The target is an Fe/B12 periplasmic-binding domain-containing protein from Nitrosomonadales.

Target sequence: MRAYFQIAAAPLLTVNDAHIVSDVLRLCGAQNVFAAVPLLTPAISNEALVKENPQLMLAVAATHEQEEETKKIWRGLPLIAARQGRMAFIHPDLISRSTPRILLGAKRICEQIESARH

The binder is a minibinder of 83 residues, and its starting sequence is the first reference: MLKKMLRSFKAVVKKYAGNAEPGEEEKRLAKKAIRKFKKAIKEAKRMGLGKKAARKFVAKNAMKIFETLAIELEKAQERRANN

Predicted complex (target, then binder):
């Protein structure tokens, strides 16, 4: 499953293969579409995101409002995952800090990947 | 596939401490979690699961281990901080 993980918007910030999120994606049978970019948290363009056209889109969001804002932006682009509703969100408390909670973040990312396979 | 999953599992399990040196109990708990995951890999092979089913089985075990380990590590860090 080809997946995109967004850590921020304006500019779009994602993660490369060296980031811990990519380890979680691999562990749960997904491929990071931006794995090969040489920066850990690179800025990417809307055009690059559309070109990759991932099957699943994941983002950091702390509130339902932030989730809905992100969905609205993604639905404005020609993205298969947005058309299919394959968009999922992780609370920043579960992924942004090196605490035991990062393991719960990993569990939830895996759950979203497995859910998207159906 | 399973070899790469093990490397990634180890990386994720060790991330809880960041750059800080974990305590001895925290190290023991992480090591135990890695052993559990290795056992899940061995079980998937023993059952003769196909590639897709083995990945699903091993990933489900990882999710269960992560949940338990998160609780154990928080308690261990709390005990160390209160000492």
């Amino acid at each position: 499953m080809r997946a995109y993980f967004q850590i921020a918007a304006a500019p779009l910030l994602t993660v490369n293969d060296a980031h811990i999120v990519s380890d979680v994606l691999r562990l749960c049978g997904a491929q990071n579409v931006f794995a090969a970019v040489p920066l850990l948290t690179p800025a990417i363009s809307n055009e690059a995101l559309v070109k990759e056209n991932p099957q699943l889109m994941l983002a950091v969001a702390a509130t339902h409002e932030q989730e809905e804002e992100t969905k609205k932006i993604w639905r404005g682009l020609p993205l298969i995952a947005a058309r299919q509703g394959r968009m999922a969100f992780i609370h920043p408390d579960l992924i942004s800090r090196s605490t035991p909670r990062i393991l719960l973040g990993a569990k939830r990312i895996c759950e979203q990947i497995e859910s998207a396979r159906h | 596939m399973l070899k790469k999953m093990l490397r990634s599992f180890k990386a994720v399990v060790k991330k809880y401490a960041g750059n800080a040196e974990p305590g001895e109990e925290e190290k023991r708990l992480a090591k135990k979690a890695i052993r559990k995951f290795k056992k899940a890999i061995k079980e998937a092979k023993r059952m003769g699961l196909g590639k897709k089913a083995a990945r699903k089985f091993v990933a489900k075990n990882a999710m269960k281990i992560f949940e338990t380990l998160a609780i154990e590590l928080e308690k261990a860090q709390e005990r160390r901080a209160n000492n």

All structures and effects described here were computed from models of the complex and its interface; none was measured by experiment.

The first design carries four edits: V13M, K15W and G18L in the binder's helix 1, and L73M in its helix 3. In the reference, K15 lies against the target's I20 and I102, and its backbone hydrogen-bonds to S98. L73 rests on the target's P100, while V13 and G18 make only marginal contacts, with L103 and S98. The combination is predicted to destabilize the complex, so the reference stays as it was. W15 keeps I20 and I102 and adds the target's R97, but the backbone hydrogen bond to S98 is gone, as is another between the binder's Y16 and the target's T99. M73 still covers P100. The extra bulk probably does not repay those lost polar contacts.

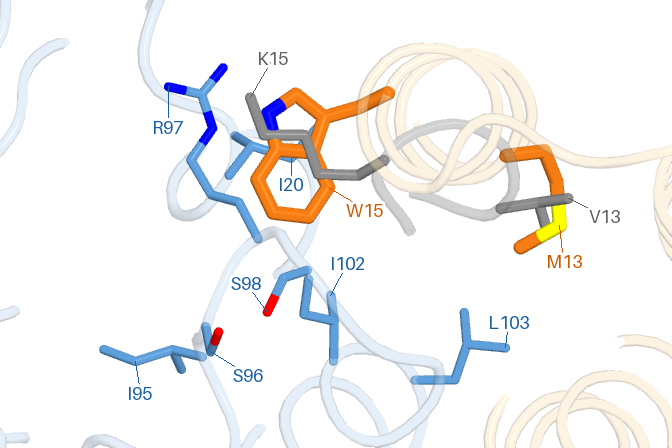
Close-up of K15W and V13M, with the old side chains gray, the new ones orange and target residues including I20, R97, S98 and I102 blue. Each close-up shows one of several predicted models, with close polar atoms joined by dashes; the description keeps to bonds found in a majority of the models.

Next come A11T and Y16F in helix 1, with E67S and A70L in helix 3. A11 sits at the edge of the target's I20 and D23, and Y16 pairs backbone to backbone with T99. E67 lies along the target's K107, and A70 against L103 and L104. This design ranks much lower, and none of its edits is kept. F16 now lies on the target's T99 and P100 without the backbone hydrogen bond, S67 hardly reaches K107, and L70 has moved from the two leucines to P100. Part of the loss may come from S67, which is shorter than glutamate and has no charge to offer K107, but the four edits cannot be separated.

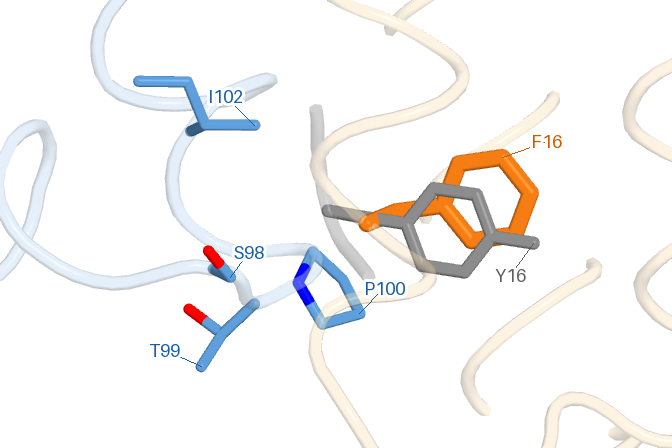
Close-up of Y16F beside the target's S98, T99, P100 and I102.

Two edits follow: V12I in helix 1 and N19S in the loop after it. V12 nestles among the target's I20, D23 and V24, whereas N19 has no steady contact with the target. The pair is predicted to be damaging, and the reference is unchanged. Yet I12 keeps all three of V12's contacts and gains the target's L27, and S19 is as uninvolved as N19 was. The losses are elsewhere: the Y16 backbone hydrogen bond to T99, R55's contact with G29, and F66's with K107. The edited positions themselves do not explain the result.

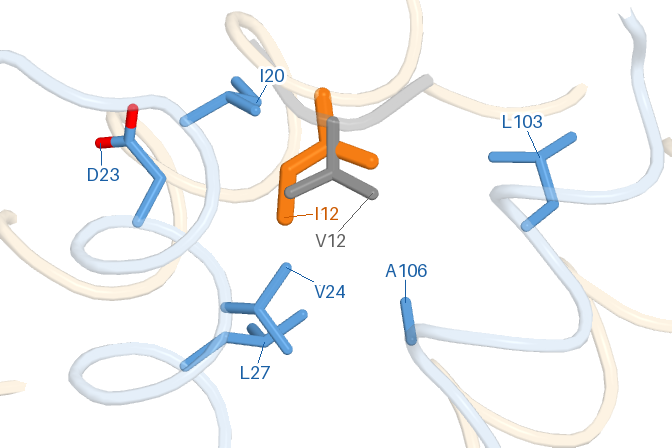
Close-up of V12I among the target's I20, D23, V24 and L27.

The following design combines G18A in helix 1 with F66L, E67D and A70V in helix 3. Here F66 is the broadest contact of the four, covering the target's L27, L103, A106 and K107. E67 lies along K107, A70 meets L103 and L104, and G18 just grazes S98. Predicted affinity decreases sharply, and the edits are dropped. D67 gains a salt bridge with the target's K107 and V70 keeps both leucines, but L66 retains only a marginal contact with L103. A likely reason is that leucine lacks the broad aromatic ring that filled this greasy patch, though the edits were made together.

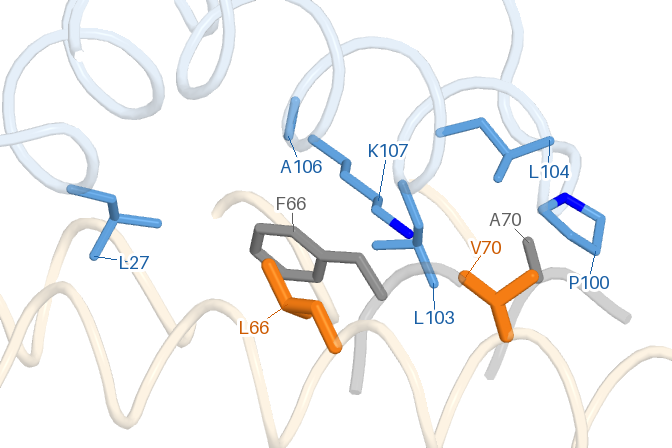
Close-up of F66L and A70V facing the target's L27, L103, L104, A106 and K107.

N19S returns, now with P22V in the same loop and A59L and I71K in helix 3. N19, P22 and I71 have no steady contact with the target, and A59 only brushes its L27. This design is predicted to be advantageous, and all four edits are carried forward into a new reference. L59 reaches the target's L27, C28, C110 and E114, while the other three new residues still touch nothing. Nearby, the binder's S8 gives up its hydrogen bonds to D23 and R26 and lies against R26 and L27 instead. The larger apolar side chain at 59 is the likeliest source of the gain, although this design does not isolate it.

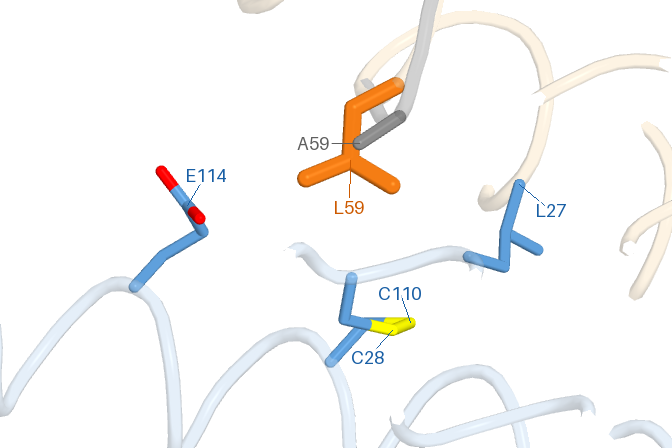
Close-up of A59L with the target's L27, C28, C110 and E114.

Against this new reference, the next edits are E21N in the loop and M63E, F66S and A70I in helix 3. M63 covers the target's K107, C110 and E111; F66 covers L27, L103 and A106; A70 touches P100 and L104; and E21 is marginal, near S98. The design ranks far lower, and the reference stands. The model no longer places the binder reliably on the target, so there are no new contacts to read. A plausible cause is that E63 and S66 put polar groups where two large apolar side chains had been, with E63 also facing the target's acidic E111.

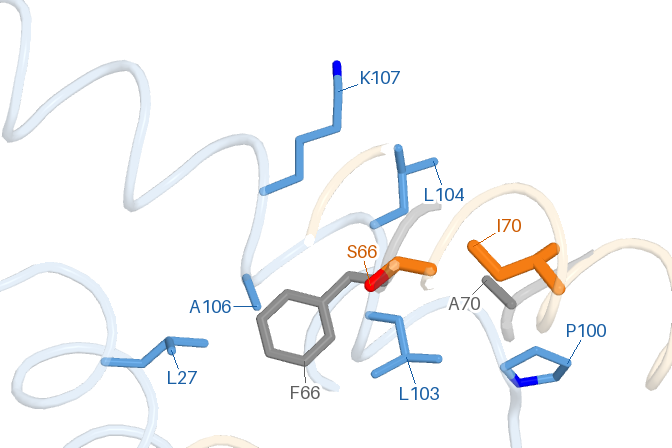
Close-up of A70I and F66S near the target's L27, P100, L103, L104 and A106.

Charge is the theme of K15R, E67K and E74K, which arrive with F66P. In the reference, K15 forms a salt bridge with the target's D23, lies against I20 and D23, and its side chain hydrogen-bonds to the backbone of A18. E67 meets L104 and K107, F66 covers L27, L103 and A106, and E74 is at the fringe of P100. The set is predicted to be strongly damaging and is not kept. R15 retains only I20, K67 only L104, and P66 only L103, while K74 sits close to the target's R101, like charge facing like. That repulsion may contribute, as may a proline within a helix, but their shares are unknown.

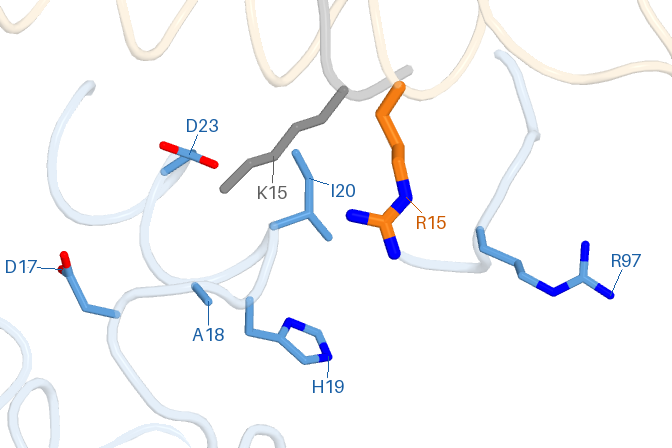
Close-up of K15R near the target's A18, I20, D23 and R97.

The next design takes L59 back to alanine (L59A) and adds K14R in helix 1, F37L in helix 2 and K75E in helix 3. L59 touches the target's L27, C28, C110 and E114; F37 only skims L27; K14 and K75 are free of the target. Predicted affinity decreases, and L59 stays in the reference. A59 keeps just a trace of contact with E114, and L37 has none. Losing the apolar bulk at 59 is a reasonable explanation that agrees with the earlier gain, though F37L may share the blame.

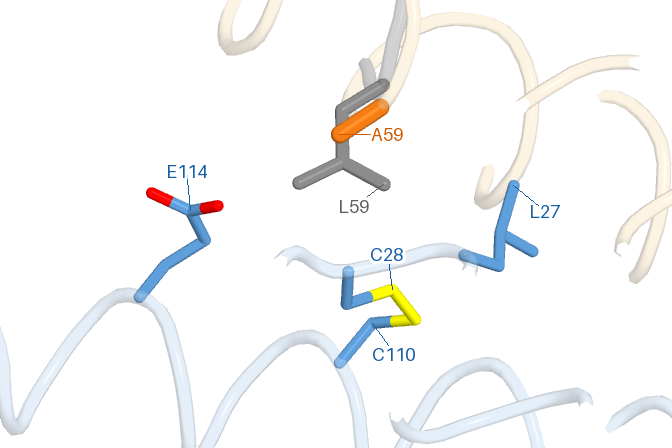
Close-up of L59A with the target's L27, C28, C110 and E114.

V12I is tried again, this time with E21P in the loop. V12 still contacts the target's I20, D23 and V24, and E21 lies at the margin of S98. The pair is predicted to be tolerated, with no real change in rank, and the reference is retained. I12 again holds the three contacts and adds L27, while P21 touches nothing. Isoleucine is only slightly larger than valine and equally apolar, which probably explains why the site accepts it.

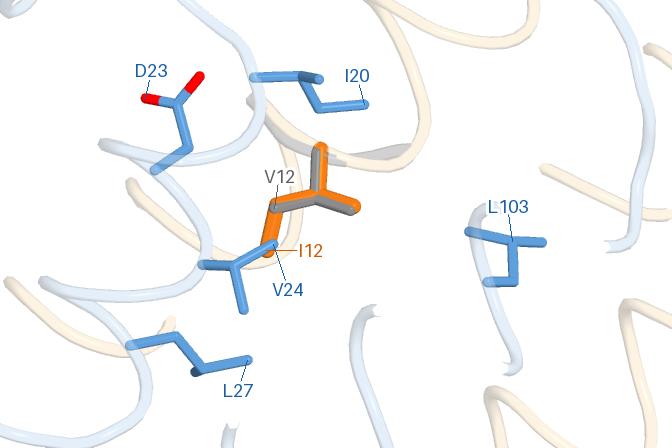
Close-up of V12I among the target's I20, D23, V24, L27 and L103.

A harsher edit at the same position, V12R, is paired with A70L. The residues replaced are V12, set among the target's I20, D23 and V24, and A70, against P100 and L104. The design is expected to reduce affinity severely, and it is set aside. The binder has no dependable placement in the model, so the new contacts are unknown. A long, charged side chain probably fits poorly beside I20 and V24, even with the acidic D23 close by, but A70L could also contribute.

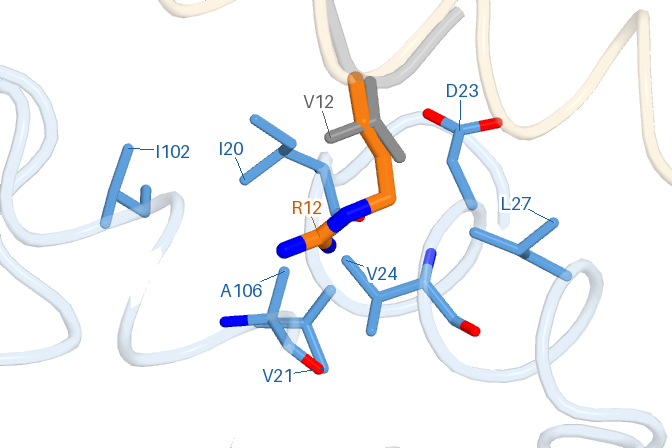
Close-up of V12R laid onto the reference's pose, near the target's I20, D23, V24 and L27.

The next two edits lie away from the interface: G18A near the end of helix 1 and E26D in helix 2. Neither G18 nor E26 has a steady contact with the target. The pair is predicted to stabilize the complex, and both edits enter the reference. A18 and D26 make no target contact either, so the interface does not explain the gain. Alanine generally favors a helix more than glycine does, so a steadier helix 1 is one possibility.

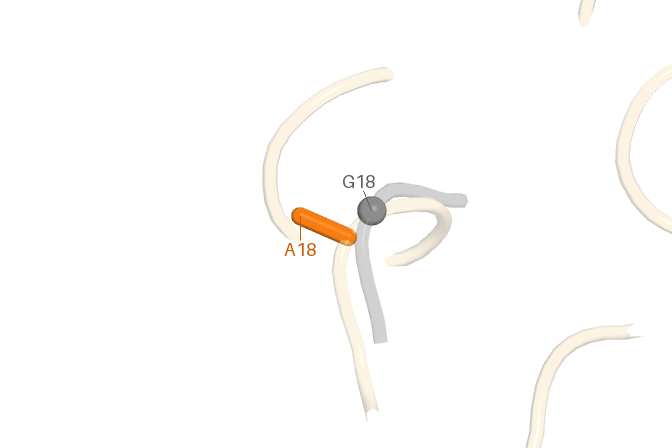
Close-up of G18A, with no target residue close enough to be drawn.

V12I now appears beside E74M in helix 3. V12 has its usual neighbors, the target's I20, D23 and V24, and E74 combines contact with P100 and a salt bridge to R101. The design ranks level with the reference, which is left unchanged. I12 adds L27 as before; M74 keeps P100 but gives up the salt bridge. Methionine's apolar contact with the proline may be enough to offset the lost charge pair.

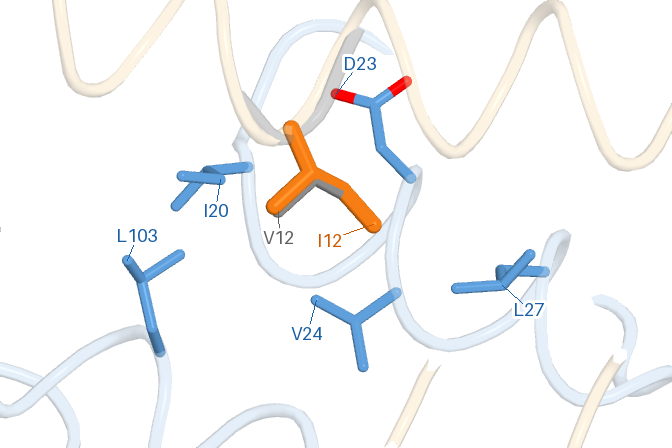
Close-up of V12I among the target's I20, D23, V24 and L27.

Four helix 3 edits follow: F66M, A70E, E74D and Q77M. F66 lies over the target's L27, L103 and A106, A70 over P100 and L104, and Q77 over P100, while E74 holds P100 and R101. Together they are predicted to be highly damaging, and none is adopted. M66 keeps all three of its contacts and E70 forms a new salt bridge with R101, yet D74 scarcely reaches R101 and M77 touches nothing. Aspartate's shorter side chain may explain the loss at 74; the contacts do not show which edit costs most.

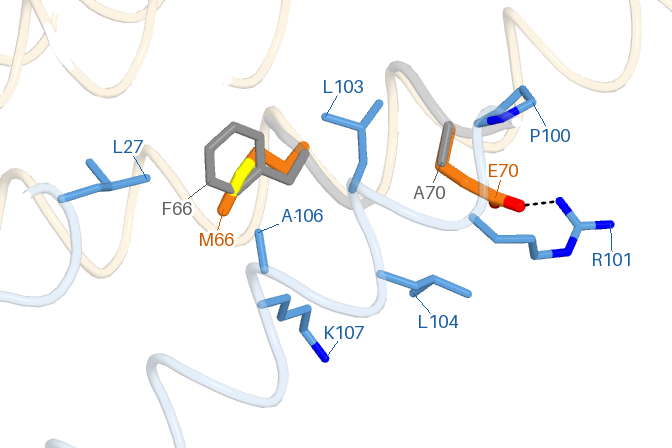
Close-up of F66M and A70E near the target's L27, P100, R101, L103 and L104.

Helix 1 is edited next, with M5I and Y16F. M5 lies against the target's L27, and Y16 against T99 and P100. The pair is expected to reduce affinity, so M5 and Y16 remain. I5 has little hold on L27, whereas F16 keeps both of its neighbors. The shorter reach of isoleucine is the more visible change, but losing tyrosine's polar hydroxyl could matter too.

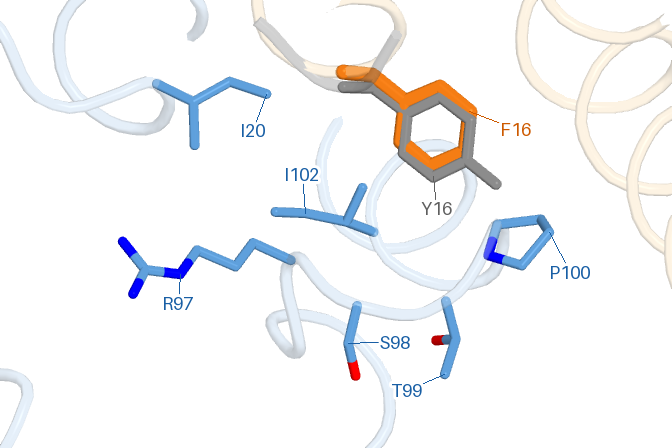
Close-up of Y16F near the target's S98, T99, P100 and I102.

The next design changes R55H, F66H, A70I and L73A, all in helix 3. The side chain of R55 hydrogen-bonds to the backbone of the target's C28 and forms a salt bridge with E114, despite R117 nearby. F66 covers L27, L103 and A106, A70 touches P100 and L104, and L73 touches P100. The outcome is predicted to be a large loss, and the reference holds. H55 merely grazes G29, H66 hydrogen-bonds to the backbone of L103 but loses L27 and A106, I70 shifts to L103 and L104, and A73 touches nothing. Smaller or more polar side chains probably leave the apolar surface poorly covered.

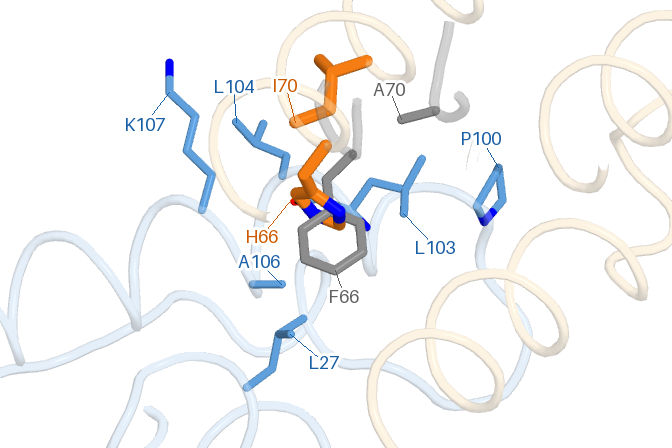
Close-up of F66H and A70I near the target's L27, P100, L103, L104 and A106.

S8W and Y16L in helix 1 are then joined by M63H and F66E in helix 3. S8 lies against the target's R26 and L27, Y16 against T99 and P100, M63 against K107, C110 and E111, and F66 against L27, L103 and A106. This design ranks far below the reference, which does not change. Its binding position cannot be modelled with confidence, so the new contacts stay unknown. A negative charge at 66, facing apolar residues, is a likely contributor, as is the bulk of W8 in place of a small serine.

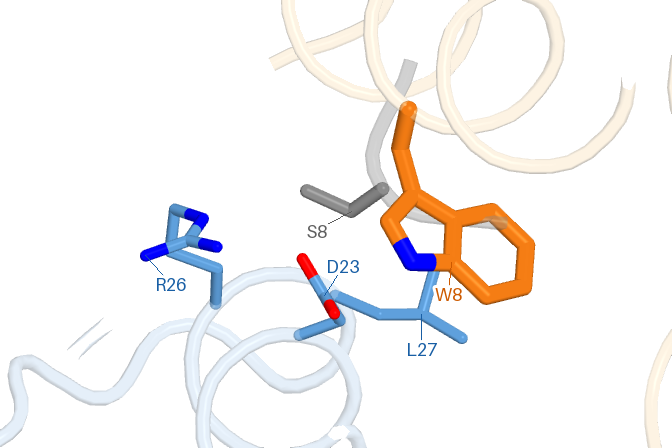
Close-up of S8W laid onto the reference's pose, near the target's D23, R26 and L27.

E74M is tested once more, now with E78K farther along helix 3. E74 touches P100 and pairs with R101 as before, and E78 has no steady target contact. The edits are predicted to be neutral, and the reference keeps both glutamates. M74 holds P100 without the salt bridge, and K78 stays clear of the target. As before, apolar contact may compensate for the missing charge pair.

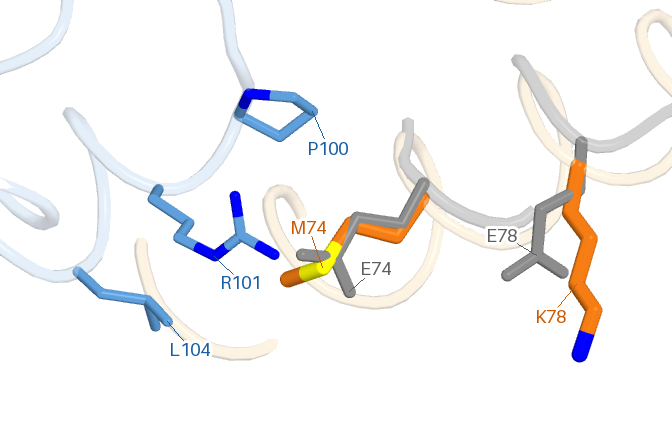
Close-up of E74M and E78K near the target's P100, R101 and L104.

The best design overall is therefore the reference that took in G18A and E26D on top of N19S, P22V, A59L and I71K, and it is predicted to bind better than the start: MLKKMLRSFKAVVKKYAASAEVGEEDKRLAKKAIRKFKKAIKEAKRMGLGKKAARKFVLKNAMKIFETLAKELEKAQERRANN

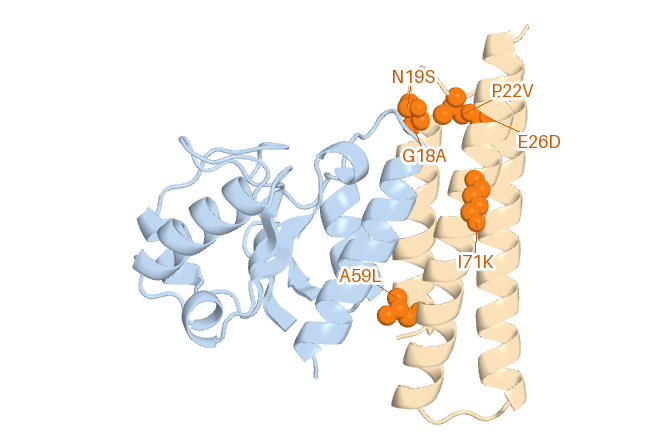
The whole final complex, with the target pale blue, the binder pale orange and the side chains that differ from the start shown as orange spheres.

For this target, the predictions favor a binder with an apolar core along helices 1 and 3. Position 66 calls for a large aromatic: F66 spans L27, L103 and A106, and every design that replaces it ranks far lower, though always with other edits present. Position 59 favors leucine over alanine, and position 12 a compact apolar residue, with valine or isoleucine accepted and arginine best avoided. M5, M63 and L73 supply further apolar cover, and designs that change them all rank lower. A70 is best left small, since no larger replacement appears in a successful design, but none was tried alone.

Around this core, charge should complement the target: K15 facing D23, R55 facing E114, and E67 near K107. At 74, glutamate or methionine serves, while lysine beside R101 is a poor prospect. Y16 is also best kept. Polar or acidic groups against the apolar patch are the main thing to avoid, and a new salt bridge does not reliably make up for lost apolar contact. Finally, positions away from the interface deserve attention, because the gain with G18A and E26D came without any new target contact.